Designing a minibinder against Bacillaceae DltD

The target was protein DltD from Bacillaceae, possibly a single domain of it.

Target sequence: MIDIISESAESQLVHHYCLLTQNNRYDLSIAFSSHFYGKSMVTSIQSSKMALLCLEDIHSEHYWAPKLGIADEDISEIQTFFSMVLQSKHICEL

Starting minibinder, 89 residues: SSLAERLVEELLERLRARGAVTVEEAKAVLQEFIAENPEAFEEAAIEKFGGGDLSPERRRAKLQMFILLPKLKAGQYLEQRERELAAAQ

Predicted structure:
Amino acid sequence: MIDIISESAESQLVHHYCLLTQNNRYDLSIAFSSHFYGKSMVTSIQSSKMALLCLEDIHSEHYWAPKLGIADEDISEIQTFFSMVLQSKHICEL
Amino acid sequence: SSLAERLVEELLERLRARGAVTVEEAKAVLQEFIAENPEAFEEAAIEKFGGGDLSPERRRAKLQMFILLPKLKAGQYLEQRERELAAAQ
Repeated sequence: MIDIISESAESQLVHHYCLLTQNNRYDLSIAFSSHFYGKSMVTSIQSSKMALLCLEDIHSEHYWAPKLGIADEDISEIQTFFSMVLQSKHICEL
Repeated sequence: SSLAERLVEELLERLRARGAVTVEEAKAVLQEFIAENPEAFEEAAIEKFGGGDLSPERRRAKLQMFILLPKLKAGQYLEQRERELAAAQ
């Protein structure tokens, strides 16, 4: 038996990026919510995988690259992108 | 200072002069600033990321990547204003 302990709803802006590295294309979505424990939800649409990332997590590429299906040769370019979009909760709305 | 740094400094001056405190206000200032200075933003993107010899489509993509920098700075500005307003209570 499942019980609902709490319920809430929100509207949020989901920013979709079509990224082209020198090697590959990635379709990533980024959303922020207070329900994401101070992190952004980064979703790879191509692989249907997600990771919760904050700015501090960008240095853990061994964690997020395989989790998001990012090839090793693209890590540096994607890390630069994350370093820009994860620094501010407002950047997806601007 | 680099062209990117100068563009960011001018953006921040415009945000302060307008007294921007909402995302909508900051977005309007940013969009106007980019529209008024399209060549400077493209040049700054090339200076920062290279790619001046890429196809027009790839140069536009580099420009979109560069524009994340002023968006970041505008977002940081708004977060600072939020902290200042909260502290003034």

All structures and effects on binding described here came from computation, not from measurement.

The first mutant was L68F+E79N, both in the binder's fourth helix. L68 had packed against the target's F81, M84 and V85, while E79 had lain along its S88–H90 loop, hydrogen bonding to S88 and the K89 backbone. The pair was predicted to weaken binding severely. No reliable complex emerged, so either a crowding ring or the lost negative charge could have been responsible.

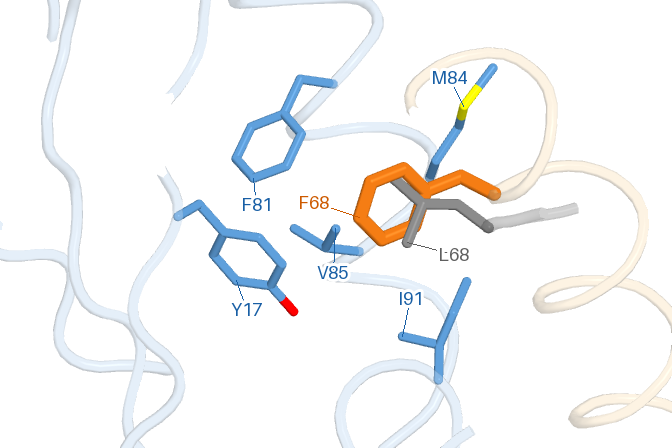
L68F beside target Y17, F81, M84, V85 and I91, with the old side chain gray, the new one orange and target residues blue. Throughout, dashed lines are the polar contacts of just the one model drawn; a bond that most other predictions lack is treated as absent in the text.

L72W+E79S changed the same glutamate along with L72, which had rested against target Q87 from the fourth helix. This was predicted to be highly damaging, and the binder could not be placed with confidence. Tryptophan may have been too bulky, and serine had neither the reach nor the charge of glutamate.

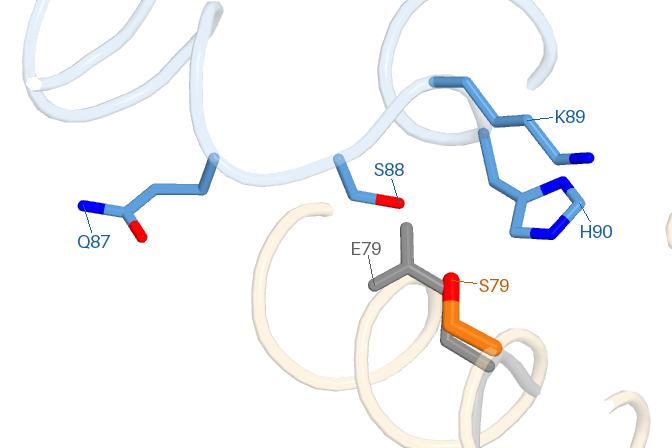
E79S beside target Q87, S88, K89 and H90.

L69F+R83E altered two peripheral fourth-helix positions: L69 had only grazed target M84, and R83 had no lasting contact. The changes were predicted to be tolerated, leaving binding about the same, and were not kept. F69 also just grazed M84 and E83 stayed clear of the target, so the interface had little to gain or lose.

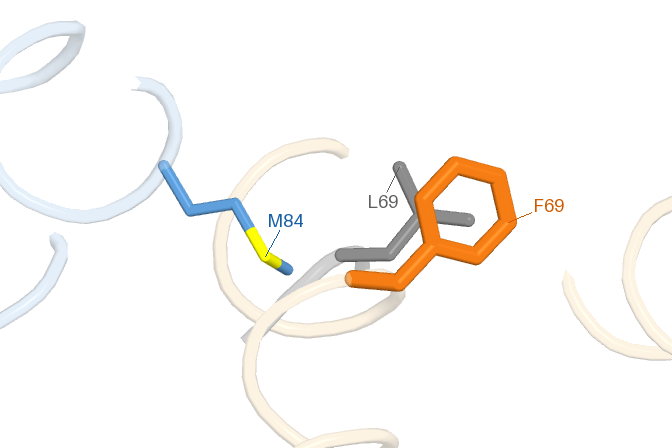
L69F beside target M84.

L69R+E82Y combined another change at 69 with one at E82, which had formed a salt bridge with target K89 and a hydrogen bond with H90 from farther along the helix. Predicted binding weakened sharply, with no dependable model of the complex. Tyrosine could not have kept the salt bridge, a plausible cause, although placing arginine near the nonpolar M84 may also have mattered.

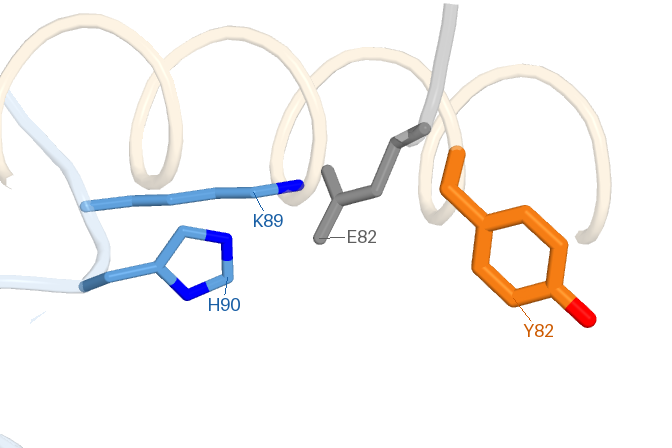
E82Y beside target K89 and H90, superimposed on the earlier design's pose.

In L72M+Q76L, both original residues had met target Q87, L72 by packing and Q76 through a hydrogen bond. This mutant was predicted to strengthen binding and became the best design so far. M72 reached across M84, Q87 and I91, whereas L76 only brushed Q87 and S88. Binder M65 gained contact with M84, while K71 stopped packing against I91 and E79 against H90. Flexible methionine probably suited the space between the target's helices, though the two changes were not separated here.

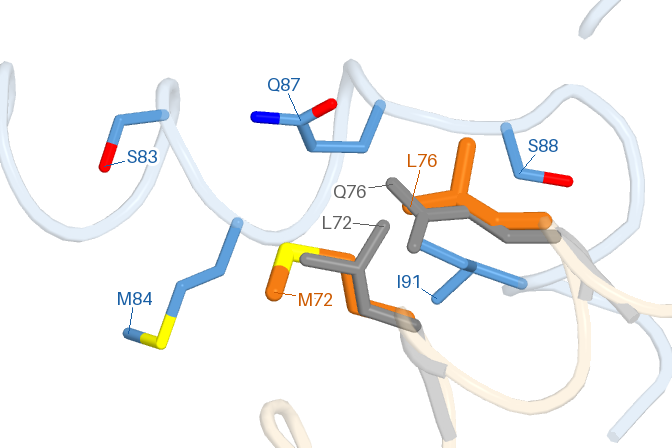
L72M and Q76L beside target S83, M84, Q87, S88 and I91.

On that new background came K71V+G75L, in the middle of the fourth helix. K71 had lain against the target's terminal L94 and hydrogen bonded to its backbone, and G75 had used its own backbone to bond with target S88. A large weakening of binding was predicted, and the binder's position became uncertain. Valine could not replace the lysine's hydrogen bond, and leucine may have obstructed the close approach that glycine allowed.

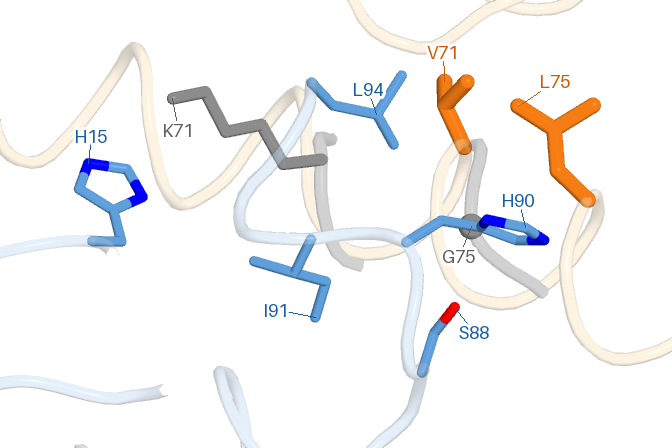
K71V and G75L beside target H15, S88, H90, I91 and L94, superimposed on the earlier design's pose.

V23E+A26I lay in the binder's second helix, where V23 had sat against target H90, E93 and L94, and A26 had lightly touched L94. The combination was predicted to be very damaging and yielded no trustworthy complex. A glutamate might have been repelled by E93, or the larger side chains might have crowded the end of the target chain.

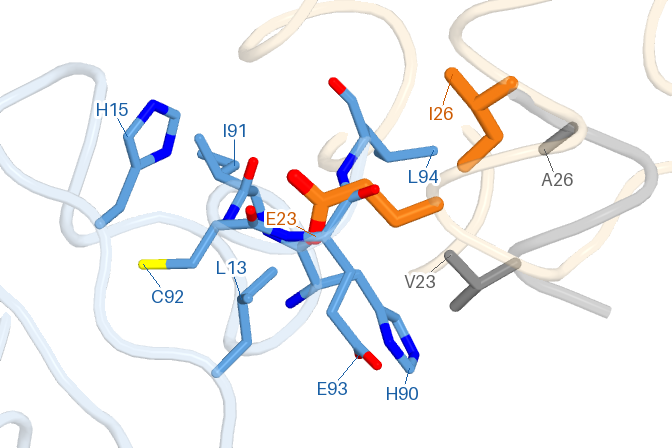
V23E and A26I beside target L13, H15, H90, I91, C92, E93 and L94, superimposed on the earlier design's pose.

V23F+E79Q replaced the same valine together with E79, still bonded to target S88 and the K89 backbone. Binding was predicted to weaken greatly, and no convincing arrangement was found. Phenylalanine may have been too large for position 23. Glutamine preserved the length of E79 but not its charge, and each neutral replacement there had now appeared in a poor mutant, though always with a second change.

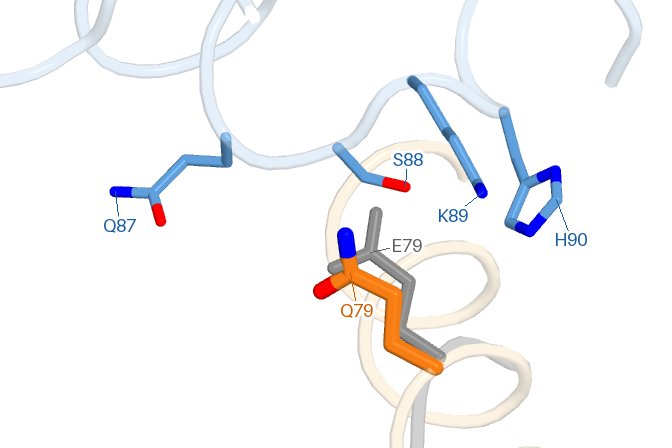
E79Q beside target Q87, S88, K89 and H90, superimposed on the earlier design's pose.

L69Y+P70M changed neighbors in the fourth helix, L69 at the fringe of target M84 and P70 with no consistent contact. The prediction was that this would be advantageous, and it became the best design so far. Y69 packed against M84, while M70 stayed off the target. Binder L76 settled onto Q87, and M65 left F81. The ring may have covered M84 better, but the similar phenylalanine had done little in an earlier design, so removing a helix-disrupting proline could also have helped.

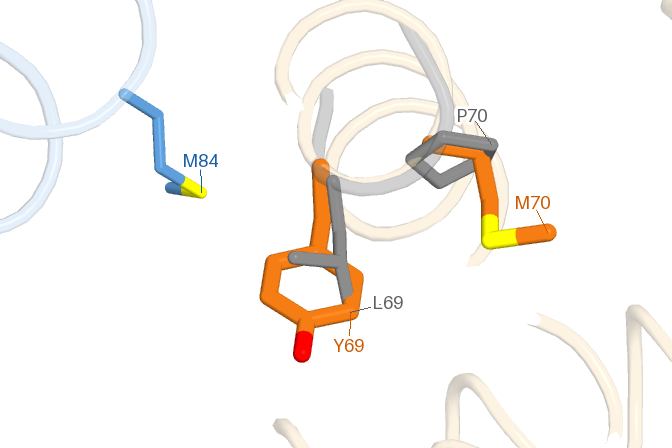
L69Y and P70M beside target M84.

R58K+M72L exchanged R58, a fourth-helix residue that had skimmed target L20, and reverted M72, which had spanned M84, Q87 and I91. The mutant was predicted to weaken binding. K58 made no persistent contact, and L72 kept M84 and Q87 but missed I91. Binder L68 and K71 picked up I91, and E82 formed a salt bridge with K89, evidently without compensating. Since R58 had touched so little, the result supported methionine at 72, though it did not isolate it.

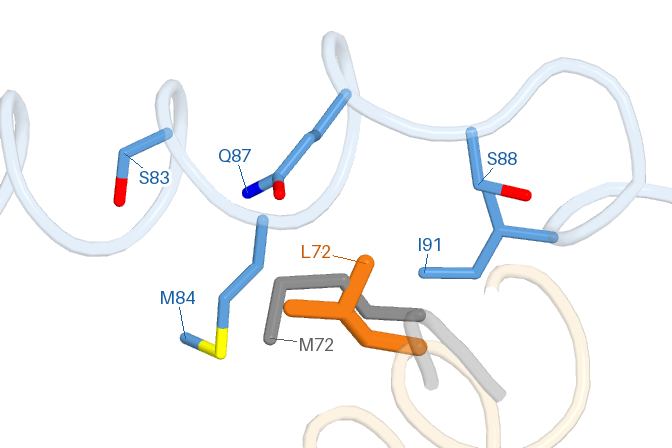
M72L beside target S83, M84, Q87, S88 and I91.

F49Y+K71E involved F49, which had packed against target M84 from the third helix, and K71, the partner of target L94. Heavy damage to binding was predicted, and the complex could not be modelled reliably. Glutamate could not donate the lysine's hydrogen bond and may have been repelled by the target's terminal carboxylate. The added hydroxyl at 49 might also have fitted poorly.

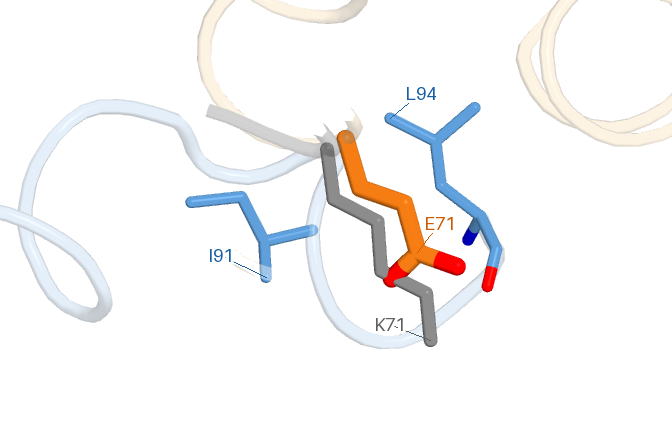
K71E beside target I91 and L94, superimposed on the earlier design's pose.

K27N+E82D shortened two side chains. K27, in the second helix, had leaned on target L94, and E82 had hydrogen bonded to H90. Together they were predicted to weaken binding markedly. N27 hardly reached L94, while D82 kept the bond to H90. Reduced cover of L94 or strained geometry at 82 may have contributed, but the contacts did not fully explain so large an effect.

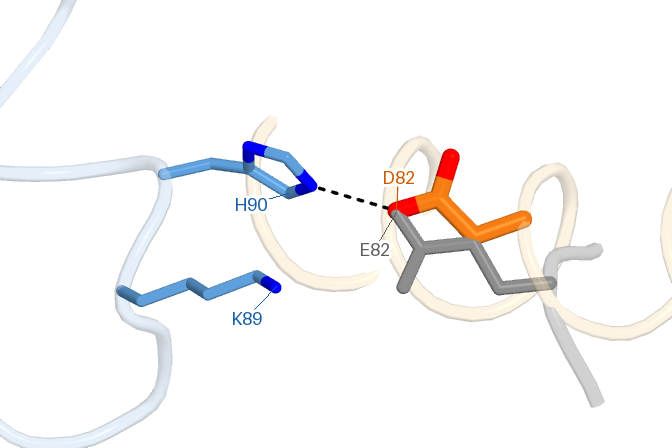
E82D beside target K89 and H90.

V23S+E79D also shortened two side chains. V23 had packed against target H90, E93 and L94, and E79 had touched S88 and bonded to both it and the K89 backbone. This pair was predicted to strengthen binding, making it the best design so far. S23 hydrogen bonded to H90 and E93 and still packed against E93. D79 retained only the bond to S88, and binder E82 regained its salt bridge with K89. A small hydroxyl probably suited these polar neighbors better than valine, while aspartate preserved the negative charge, although neither change was tested alone.

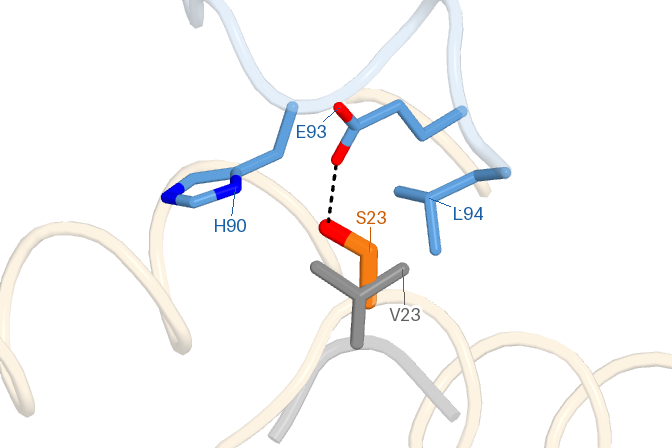
V23S beside target H90, E93 and L94.

F49L+L68M, built on that design, changed residues facing the target's nonpolar helical patch: F49 had contacted M84, and L68 had contacted F81, M84 and V85. It was predicted to be strongly damaging. L49 lost steady contact, M68 lay against Y17 and M84 while giving up F81 and V85, and binder Y69 came away from M84. The packing around M84 seemed to depend on side-chain shape as well as hydrophobicity.

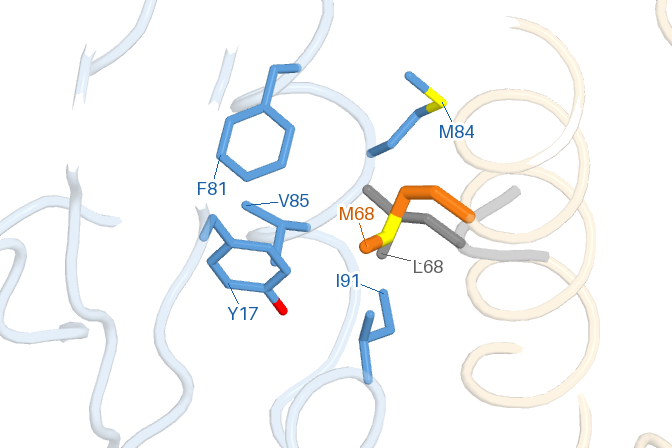
L68M beside target Y17, F81, M84, V85 and I91.

S23I+G75R replaced the serine bonded to target H90 and E93 and the glycine whose backbone bonded to S88. Predicted binding was much weaker. I23 packed against E93 and L94 without the hydrogen bonds, and R75 lay on S88 and H90. Binder R58 gained a bond to the T21 backbone and M65 returned to F81, but L78 lost H90, D79 lost S88 and E82 lost K89. Arginine had probably pushed the target loop away from its partners, with the missing hydroxyl at 23 perhaps adding to the cost.

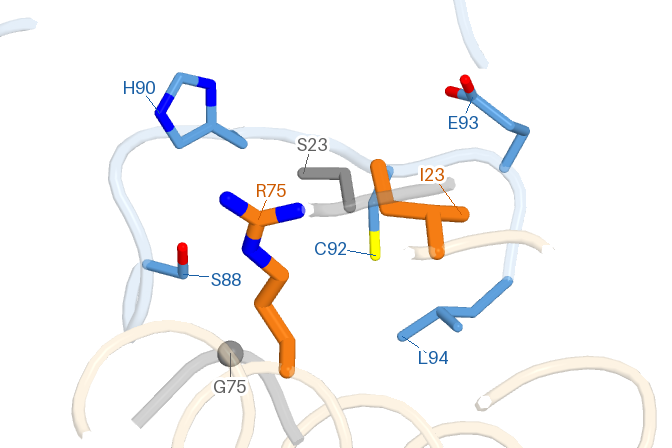
G75R and S23I beside target S88, H90, C92, E93 and L94.

L68S+E82D changed the leucine on target F81, M84 and V85 and the glutamate paired with K89 and H90. The mutant was predicted to weaken binding drastically. S68 merely brushed Y17, and D82 kept H90 but not the salt bridge. Binder F49 also lost M84, and L76 lost Q87. Serine was probably too small and polar to fill the patch, and aspartate too short to reach K89.

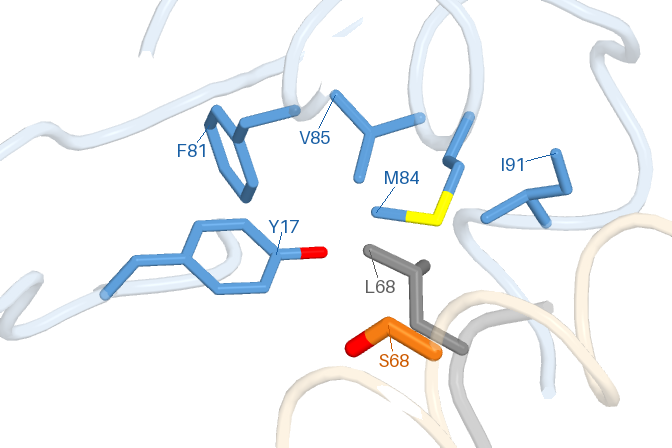
L68S beside target Y17, F81, M84, V85 and I91.

L68M+L76N changed that leucine again, along with L76, which had packed against target Q87. These changes were predicted to be damaging. M68 touched Y17, M84 and V85 but not F81, N76 only skimmed Q87 and S88, and binder F49 lost M84. Both mutants carrying M68 had lost its contact with F81, suggesting that branched leucine fitted better. The smaller penalty here than with F49L hinted that the ring at 49 also mattered.

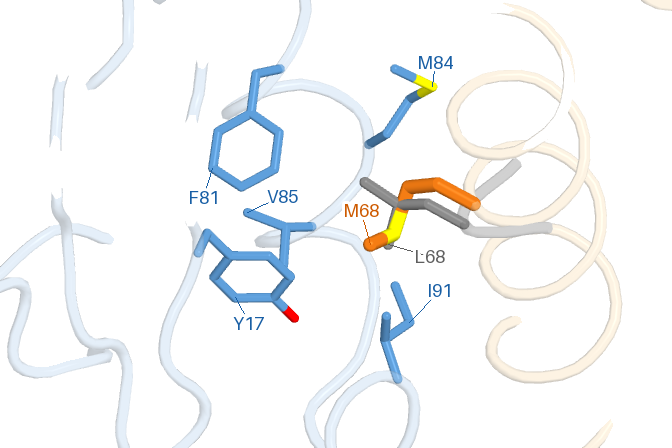
L68M beside target Y17, F81, M84, V85 and I91.

The best design overall carried V23S+L69Y+P70M+L72M+Q76L+E79D. It was predicted to bind far more strongly than the starting design, and its interface was modelled with confidence.

Final sequence: SSLAERLVEELLERLRARGAVTSEEAKAVLQEFIAENPEAFEEAAIEKFGGGDLSPERRRAKLQMFILYMKMKAGLYLDQRERELAAAQ

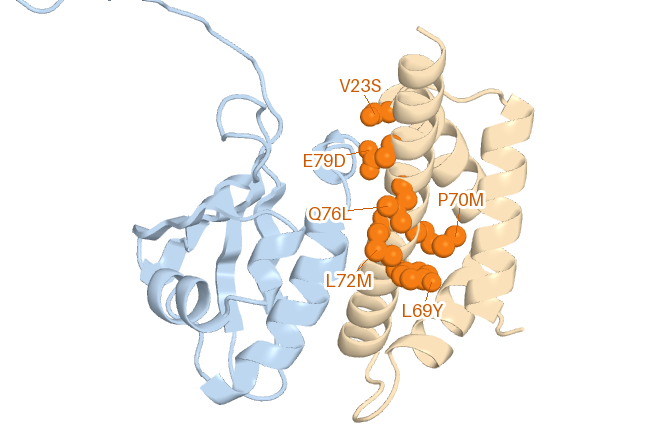
The whole final complex, with the target pale blue, the binder pale orange and side chains that differ from the start as orange spheres.

Because the changes came in pairs, the preferences of single positions remained inferences. On the target's helical patch, the predictions favored well-fitted hydrophobic side chains: binder L68 against F81, M84 and V85, the rings of F49 and Y69 against M84, flexible M72 across M84, Q87 and I91, and L76 against Q87. Along the target's S88–H90 loop, they favored glycine at 75, an acid at 79 to bond with S88, and a full-length glutamate at 82 for K89 and H90, with L78 resting on H90. At the target's tail, they favored a small hydrogen-bonding serine at 23 for H90 and E93, and lysines at 27 and 71 for L94. They argued against larger side chains at 23 or 75, tryptophan at 72, neutralizing 79, shortening 82, and replacing L68 or K71.